User: The target is the PTS EIIB type-1 domain-containing protein from Aerococcaceae.

Target sequence: MDNSQIATQIVENIGKENIIDFTKCATRLRFKVKDESIINSALIEALDGVSGTTFLNNQFQVFVALGKIQKVFEEVKAIV

Starting antibody Fv, numbered sequentially along each chain (H: heavy, L: light; target residues are unprefixed): VH: QVQLQQSGPELVKPGASVKISCKASGYNFATYFTNWVKQRPGQGLEWIGRIIAYNGKTNYSEKFKGKATLTADKSSSTAYMHLSSLTSVDSAVYFCARQSSAGRSSHELDYWGQGTSVTVSS VL: DILLTQSPAILSVSPGERVSLSCRASQSILNFLHWYQQRTNGSPRPLIKYSSTLESGIPSRFSGSGSGTDFTLNINSVESEDIADYFCQQRLLDPTTFGAGTKLELK

Co-folded model of the target and the binder:
Amino acid sequence: MDNSQIATQIVENIGKENIIDFTKCATRLRFKVKDESIINSALIEALDGVSGTTFLNNQFQVFVALGKIQKVFEEVKAIV
Amino acid sequence: QVQLQQSGPELVKPGASVKISCKASGYNFATYFTNWVKQRPGQGLEWIGRIIAYNGKTNYSEKFKGKATLTADKSSSTAYMHLSSLTSVDSAVYFCARQSSAGRSSHELDYWGQGTSVTVSS
Amino acid sequence: DILLTQSPAILSVSPGERVSLSCRASQSILNFLHWYQQRTNGSPRPLIKYSSTLESGIPSRFSGSGSGTDFTLNINSVESEDIADYFCQQRLLDPTTFGAGTKLELK
Repeated sequence: MDNSQIATQIVENIGKENIIDFTKCATRLRFKVKDESIINSALIEALDGVSGTTFLNNQFQVFVALGKIQKVFEEVKAIV
Repeated sequence: QVQLQQSGPELVKPGASVKISCKASGYNFATYFTNWVKQRPGQGLEWIGRIIAYNGKTNYSEKFKGKATLTADKSSSTAYMHLSSLTSVDSAVYFCARQSSAGRSSHELDYWGQGTSVTVSS
Repeated sequence: DILLTQSPAILSVSPGERVSLSCRASQSILNFLHWYQQRTNGSPRPLIKYSSTLESGIPSRFSGSGSGTDFTLNINSVESEDIADYFCQQRLLDPTTFGAGTKLELK
């Protein structure tokens, strides 16, 4: 999957309208969401370049490979 | 009525291989990770790895890389674990378990199979 | 790897007693701790998720508490059907890890 496809699948499985805000750190995309119960974390963890998810500091966080995270973040920004 | 039904007990010789099955019913098997866990008497539980049949993605515990191979068949809703080059430390009960997919990054194992006993006899 | 240390290893009780089982993590796992019950010859059964959230169908005599590194499972009044092994599990970080368990047995 290319980075645009990864970003699209992340946003779809969180729910585009469910995203309040998002940022990143060195290893994770970080999403503030309206309702964490509707997120499909297993399908996000199934994506190429995603090694896991967690819910921490009131954010849904997606671990993305270091070589991909900046480009995937930019693609998420273009969608949201 | 989520159910995970595992294959029966295995008695094998050292150096052999075994393939354990885990047939799922009552849910959309393809979209949930299936996890595998080892339990030796008095040793507690060890996570082996997980697989999602949607695209065949796997994650392995470092300890079990080279020992365990996970596969899944969407059409039969069945996960498989192949254990190679068996020795006495591989004698254990092996469980498959469904990974919860809901909400807060939940990695709890919400439904478990009945376990498959593997005995490696010399 | 995150080490989970459960104590005591074995706890002998009479029906009606209140018990507390301990699970301690080698580093903070926030509230990402889950408890399982495993009866003799049975599979693990989910009991409590996220330290304190009771699983559906689990009797209210079970409760959980704690965050960070120190966690407790309580059984308010032990019944004979509660005789089992109890395991904690963390899933803040891969690999997910389990404690060695507490065996709850009858006096």

Advisor: Every structure and binding outcome here is computed, not measured.

User: Does H:S101N preserve, improve or reduce binding?

Advisor: Predicted binding improves greatly. In CDR-H3, serine offers only a backbone hydrogen bond to S41. Asparagine keeps it, adds another, and packs against and hydrogen-bonds to N40. H:T31 and H:G103 gain backbone bonds to N40 and I39, suggesting that the longer polar side chain helps seat the loop. This becomes the baseline.

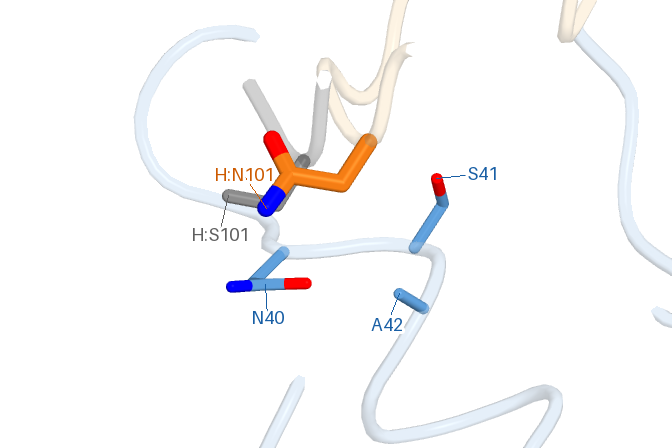
H:S101N beside N40, S41 and A42, with the old side chain gray, the new one orange and the target blue. In every panel, a dashed line is a polar contact in that particular model; some don't hold up in repeat predictions, and the text doesn't count them.

User: My colleague thinks H:Y54G+H:S105W binds more poorly than the baseline. Is that true?

Advisor: Yes, far more poorly in the prediction. Glycine removes the CDR-H2 ring resting on L43, while neither residue at H:105 makes lasting contact. The lost hydrophobic cover may matter, though the substitutions can't be separated.

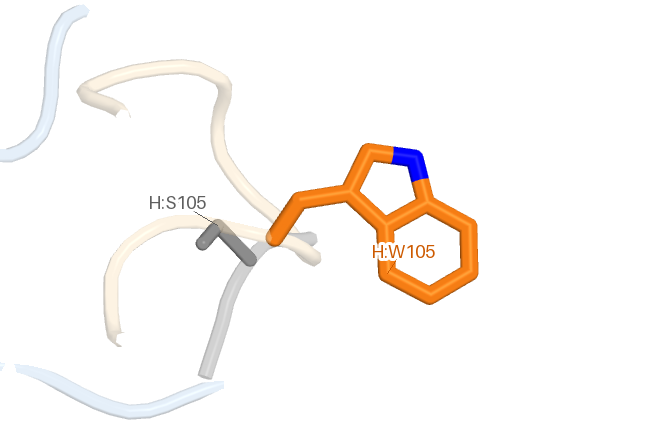
H:S105W, with no target residue near enough to draw.

User: Is H:T31L+H:R50Y+H:S100A an improvement?

Advisor: No, it's a large predicted step backward. In the baseline, H:T31 touches N40 and L43, H:S100 grazes S41, and H:R50 has no stable contact. The variant cannot be placed reliably, leaving the cause unclear.

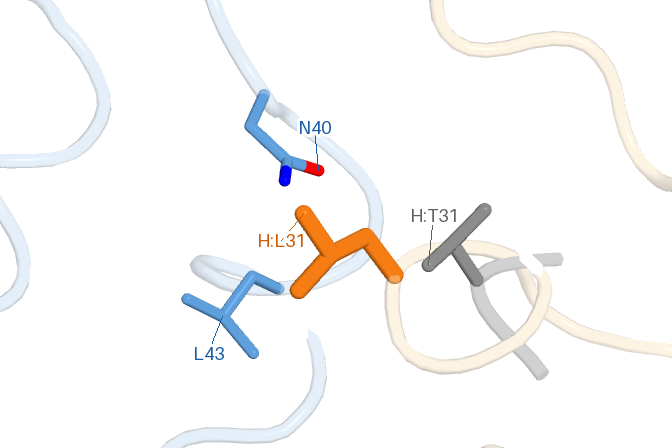
H:T31L near N40 and L43.

User: Briefly, how does H:A102S+L:D94F change binding?

Advisor: It boosts predicted binding, and both substitutions join the baseline. H:102 still only brushes I39 and S41, now also S37, and L:94 still skims S51. H:F33 gains packing on A46, but these small shifts don't really explain the result.

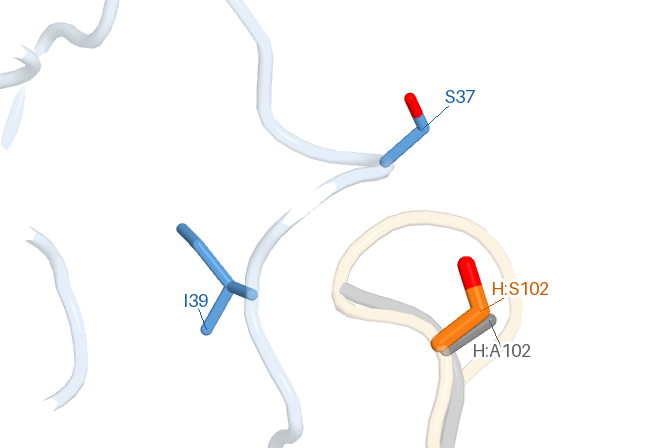
H:A102S near S37 and I39.

User: Can I order H:Y32E+H:Y54M+L:F32Y without worrying about losing binding?

Advisor: No, predicted binding drops sharply. H:32 stays marginal to A42, and methionine still covers L43. L:Y32 shifts packing from T54 to F55, keeps L56, and hydrogen-bonds to the F55 and L56 backbone. However, the H:T31–N40 and H:G103–I39 bonds disappear, which may outweigh those gains.

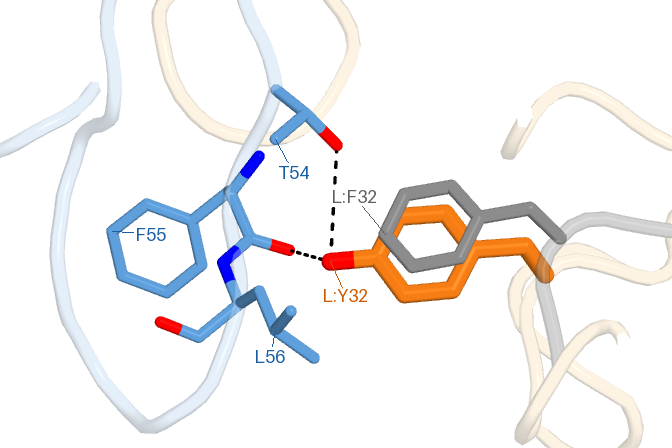
L:F32Y beside T54, F55 and L56.

User: Is binding preserved, improved or reduced with H:T31P+H:R50K+H:Y54I?

Advisor: Greatly reduced, by prediction. Proline and isoleucine still meet L43, and lysine keeps the E45 salt bridge that H:R50 makes in this baseline. But hydrogen bonds from H:31 and H:N101 to N40, and from H:Q99 to E45, are lost, as is H:F33's packing on A46. Similar local contacts apparently don't guarantee the surrounding network.

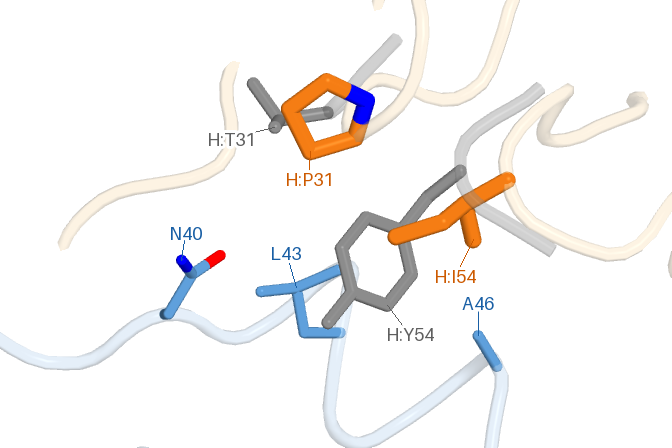
H:T31P and H:Y54I near N40, L43 and A46.

User: Would my colleague be right that H:Q99P+H:N101T+L:F32A is a poorer binder?

Advisor: Yes, it's predicted to be much poorer, with no dependable binding geometry. Proline cannot supply glutamine's hydrogen bond to E45, threonine replaces the amide at N40, and alanine removes the ring against T54 and L56. Any of these could contribute.

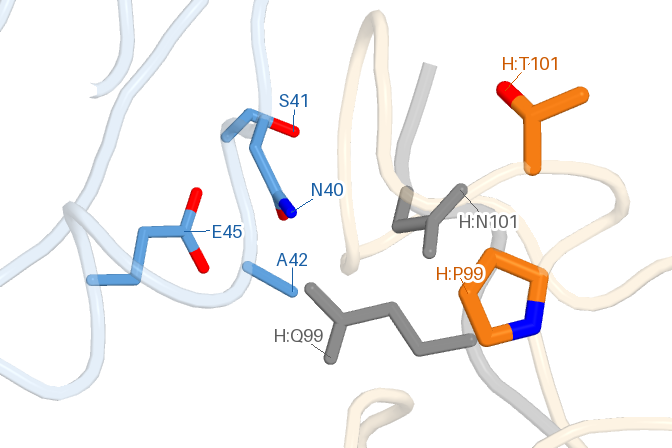
H:N101T and H:Q99P near N40, S41, A42 and E45.

User: Does H:I52Y+H:N55G+L:L92I beat the baseline?

Advisor: No, it's computed to be far worse, and its placement is uncertain. H:I52 normally fits against A42 and A46, where tyrosine may be too bulky. Glycine removes the side chain that bonds to A46's backbone. L:L92 only grazes F63 in this baseline.

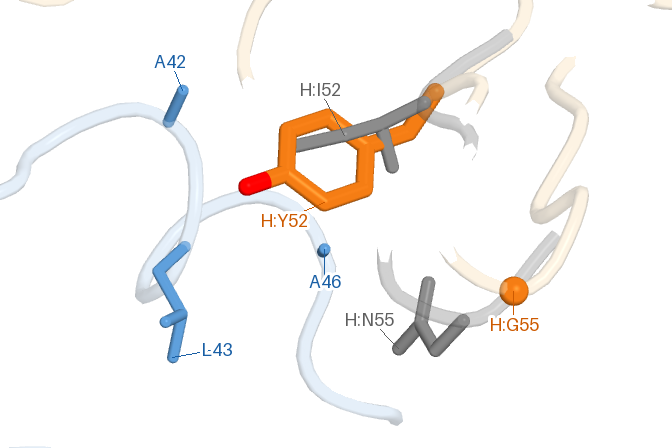
H:I52Y and H:N55G near A42, L43 and A46.

User: What does L:L30Y do to binding?

Advisor: It leaves predicted binding about as is. Leucine and tyrosine both pack against L56, so this CDR-L1 position seems to accept either hydrophobic shape. The baseline stays unchanged.

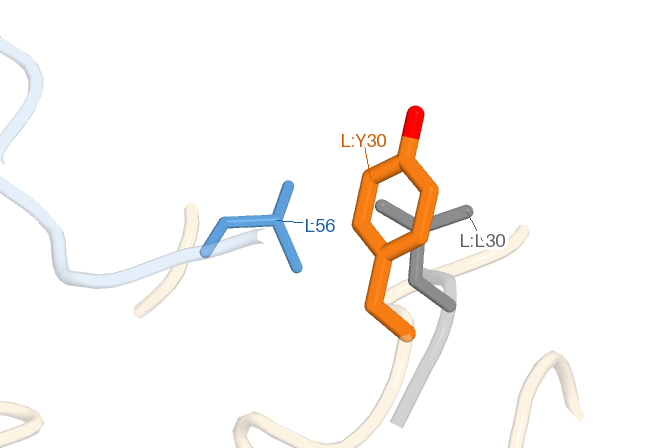
L:L30Y beside L56.

User: Can I order L:L30Y+L:F32M+L:R91G without risking binding?

Advisor: Yes, binding is expected to improve, and all three are carried forward. L:30 and L:32 retain L56, methionine gives up T54, and L:91 has no persistent contact either way. New contacts join H:S106 to T54, H:N101 to A42, and L:L93 to F63. Since L:L30Y alone is neutral, flexible methionine, the removal of arginine, or the combination may let neighbouring loops settle closer.

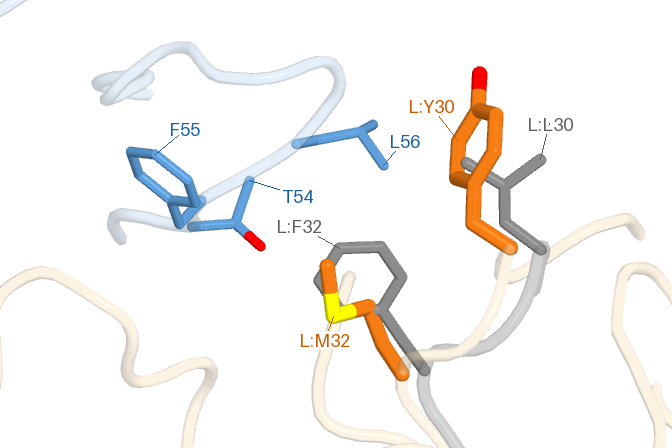
L:F32M and L:L30Y near T54, F55 and L56.

User: Does binding hold, rise or fall with H:N101P?

Advisor: It falls steeply in the prediction. Packing on N40 and A42 goes, along with one backbone bond to S41 and the H:S106–T54 bond. Proline lacks a backbone NH and restricts the loop's shape, both plausible liabilities here.

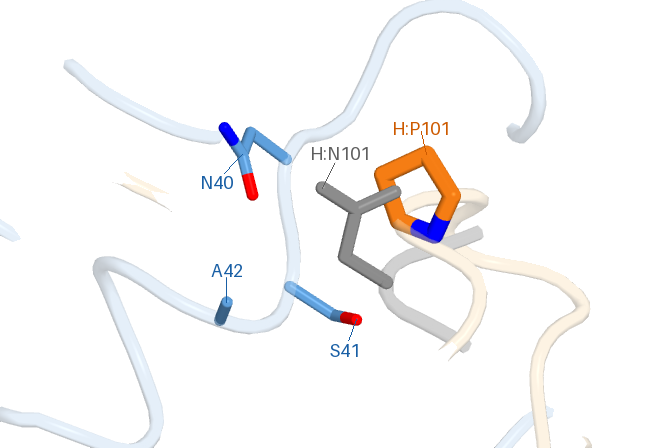
H:N101P beside N40, S41 and A42.

User: My colleague expects H:N101L+H:S102A to weaken binding. Do you agree?

Advisor: Yes, the predicted loss is large. Alanine preserves H:102's backbone bond to S41. Leucine keeps A42 but loses N40 and both S41 bonds, and H:G103 releases I39. Although close to asparagine in size, leucine seems ill-suited to this polar patch.

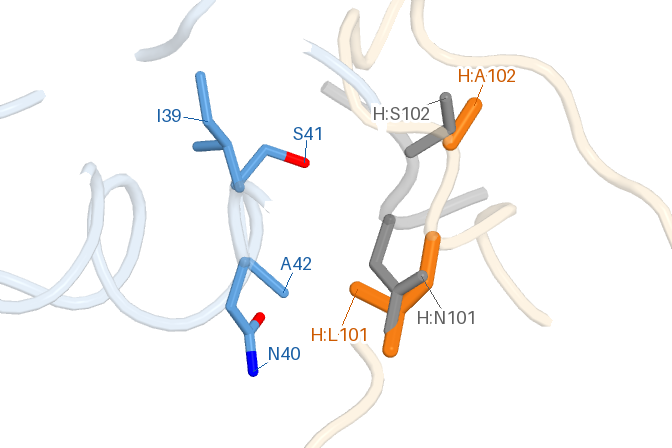
H:N101L and H:S102A near I39, N40, S41 and A42.

User: Is H:R50H+H:K57N+L:Y30L a step forward?

Advisor: No, it's a major predicted setback, with no trustworthy pose. H:R50 pairs with E45 and bonds to S51's backbone, while H:K57 bonds to the backbone of E45, L47 and V50. Shorter, largely uncharged replacements probably cannot do the same. Leucine at L:30, tolerated earlier, is a less likely cause.

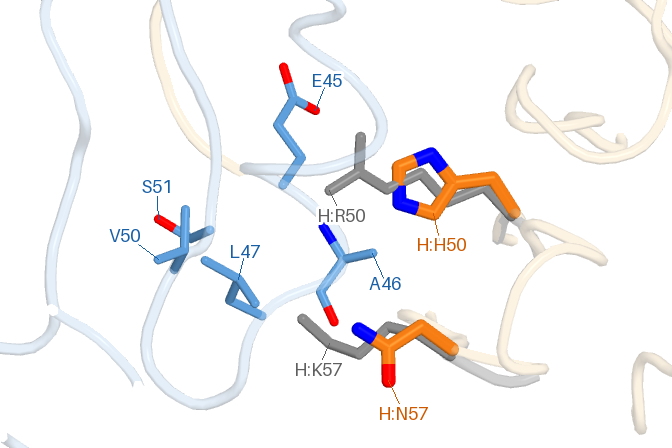
H:K57N and H:R50H near E45, A46, L47, V50 and S51, with the variant overlaid on the baseline pose.

User: What is the effect of H:R104Q?

Advisor: It erodes predicted binding. Glutamine still packs on E36 and F55, but a neutral hydrogen bond replaces the salt bridge to E36. That points to the value of arginine's charge.

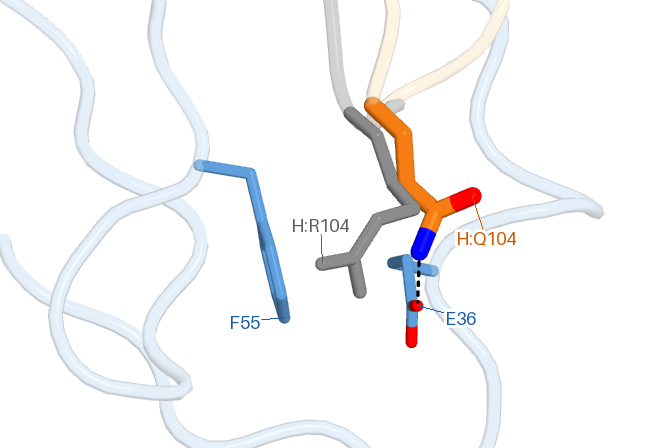
H:R104Q beside E36 and F55.

User: Is H:N101V+H:G103T safe to order?

Advisor: No, binding is expected to drop. Valine keeps N40 and both S41 bonds but loses A42. Threonine trades glycine's backbone bond to I39 for packing on I39, F55 and F60, and L:Y50 gains a bond to F55's backbone. These additions apparently don't compensate.

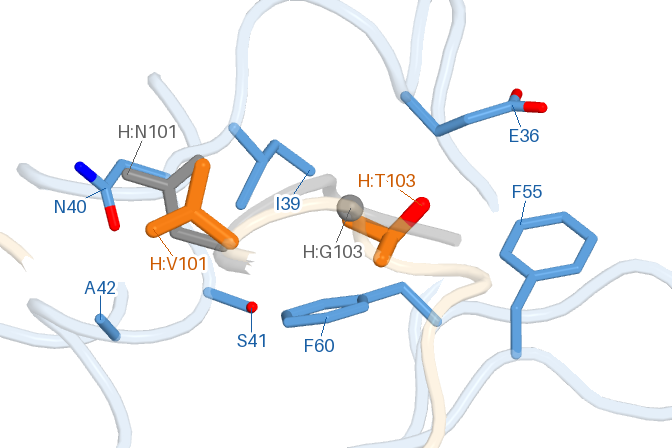
H:N101V and H:G103T among E36, I39, N40, S41, A42, F55 and F60.

User: Does H:R50Y+H:I52L+H:G103K preserve, improve or reduce binding?

Advisor: Predicted binding is heavily reduced, and no convincing pose emerges. Tyrosine removes the charge facing E45, leucine reshapes the contact with A42 and A46, and lysine adds bulk where glycine approaches I39. Their individual effects are unresolved.

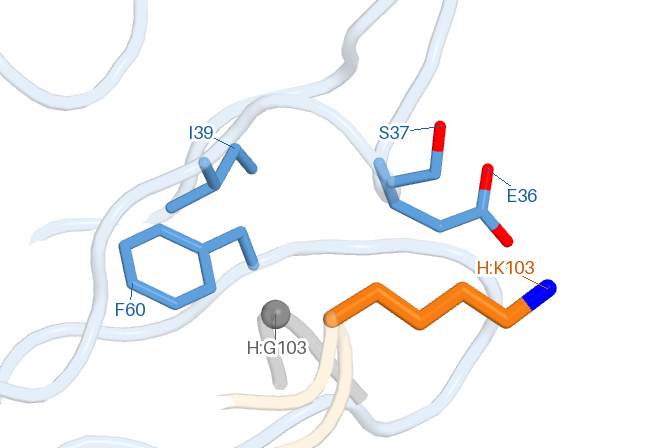
H:G103K near E36, S37, I39 and F60.

User: My colleague says H:S106F binds less well. Is that so?

Advisor: Yes, according to the prediction. Serine packs against and hydrogen-bonds to T54, whereas phenylalanine lies against F55. H:G103 gains a backbone bond to E36, but the H:Q99–E45, H:N101–A42 and L:L93–F63 contacts vanish. The large ring may displace the loop.

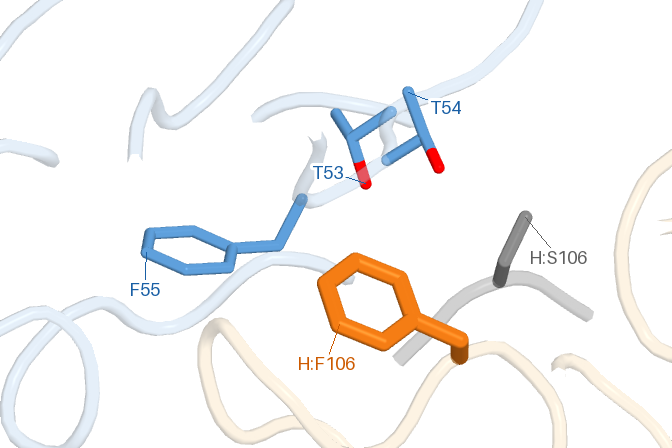
H:S106F near T53, T54 and F55.

User: Does H:R104P improve on the baseline?

Advisor: No, it's predicted to be far worse. Proline keeps E36 and F55 and adds T54 and F60, while H:G103 and H:S105 gain hydrogen bonds. Yet the E36 salt bridge disappears, H:N101 loses A42, and H:N101 and H:S102 each lose a backbone bond to S41. Loop distortion probably compounds the missing charge.

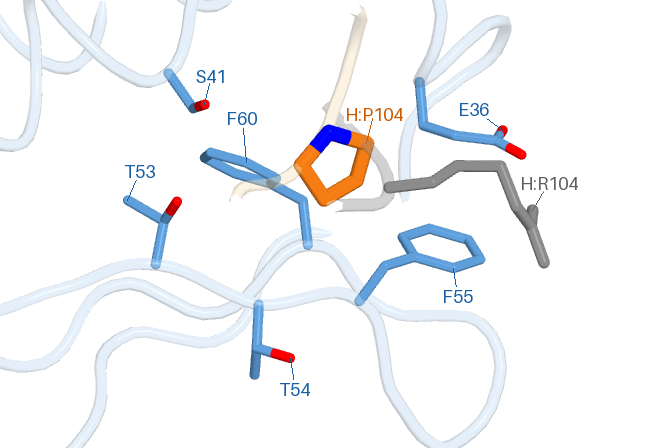
H:R104P among E36, S41, T53, T54, F55 and F60.

User: Which design is best overall, and what does this target want?

Advisor: The best carries H:S101N+H:A102S+L:L30Y+L:F32M+L:R91G+L:D94F. It has a confidently modelled interface and is predicted to bind far better than the start.

Final sequence: VH: QVQLQQSGPELVKPGASVKISCKASGYNFATYFTNWVKQRPGQGLEWIGRIIAYNGKTNYSEKFKGKATLTADKSSSTAYMHLSSLTSVDSAVYFCARQSNSGRSSHELDYWGQGTSVTVSS VL: DILLTQSPAILSVSPGERVSLSCRASQSIYNMLHWYQQRTNGSPRPLIKYSSTLESGIPSRFSGSGSGTDFTLNINSVESEDIADYFCQQGLLFPTTFGAGTKLELK

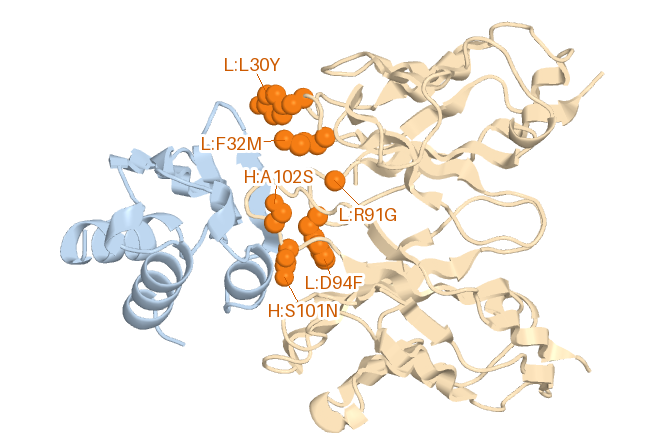
The final complex, with the target pale blue, the binder pale orange and side chains that differ from the start as orange spheres.

The predictions favor a CDR-H3 whose backbone hydrogen-bonds to I39 and S41, with asparagine at H:101 against N40 and A42, and glycine retained at H:103. They also favor arginine at H:104 for E36 and a small hydroxyl side chain at H:106 for T54.

Around the helix carrying E45, they favor keeping long, positive H:R50 and H:K57, hydrogen-bonding H:Q99 and H:N55, and the packing of H:T31, H:F33, H:I52 and H:Y54 on A42, L43 and A46, though these positions are never changed singly. The light chain supplies hydrophobic cover: leucine or tyrosine at L:30 and methionine at L:32 for L56, with L:L92 and L:L93 against F63.

They disfavor proline at H:101 or H:104, bulk at H:106, removing the charges facing E36 and E45, and gaining packing at the expense of CDR-H3's backbone hydrogen bonds.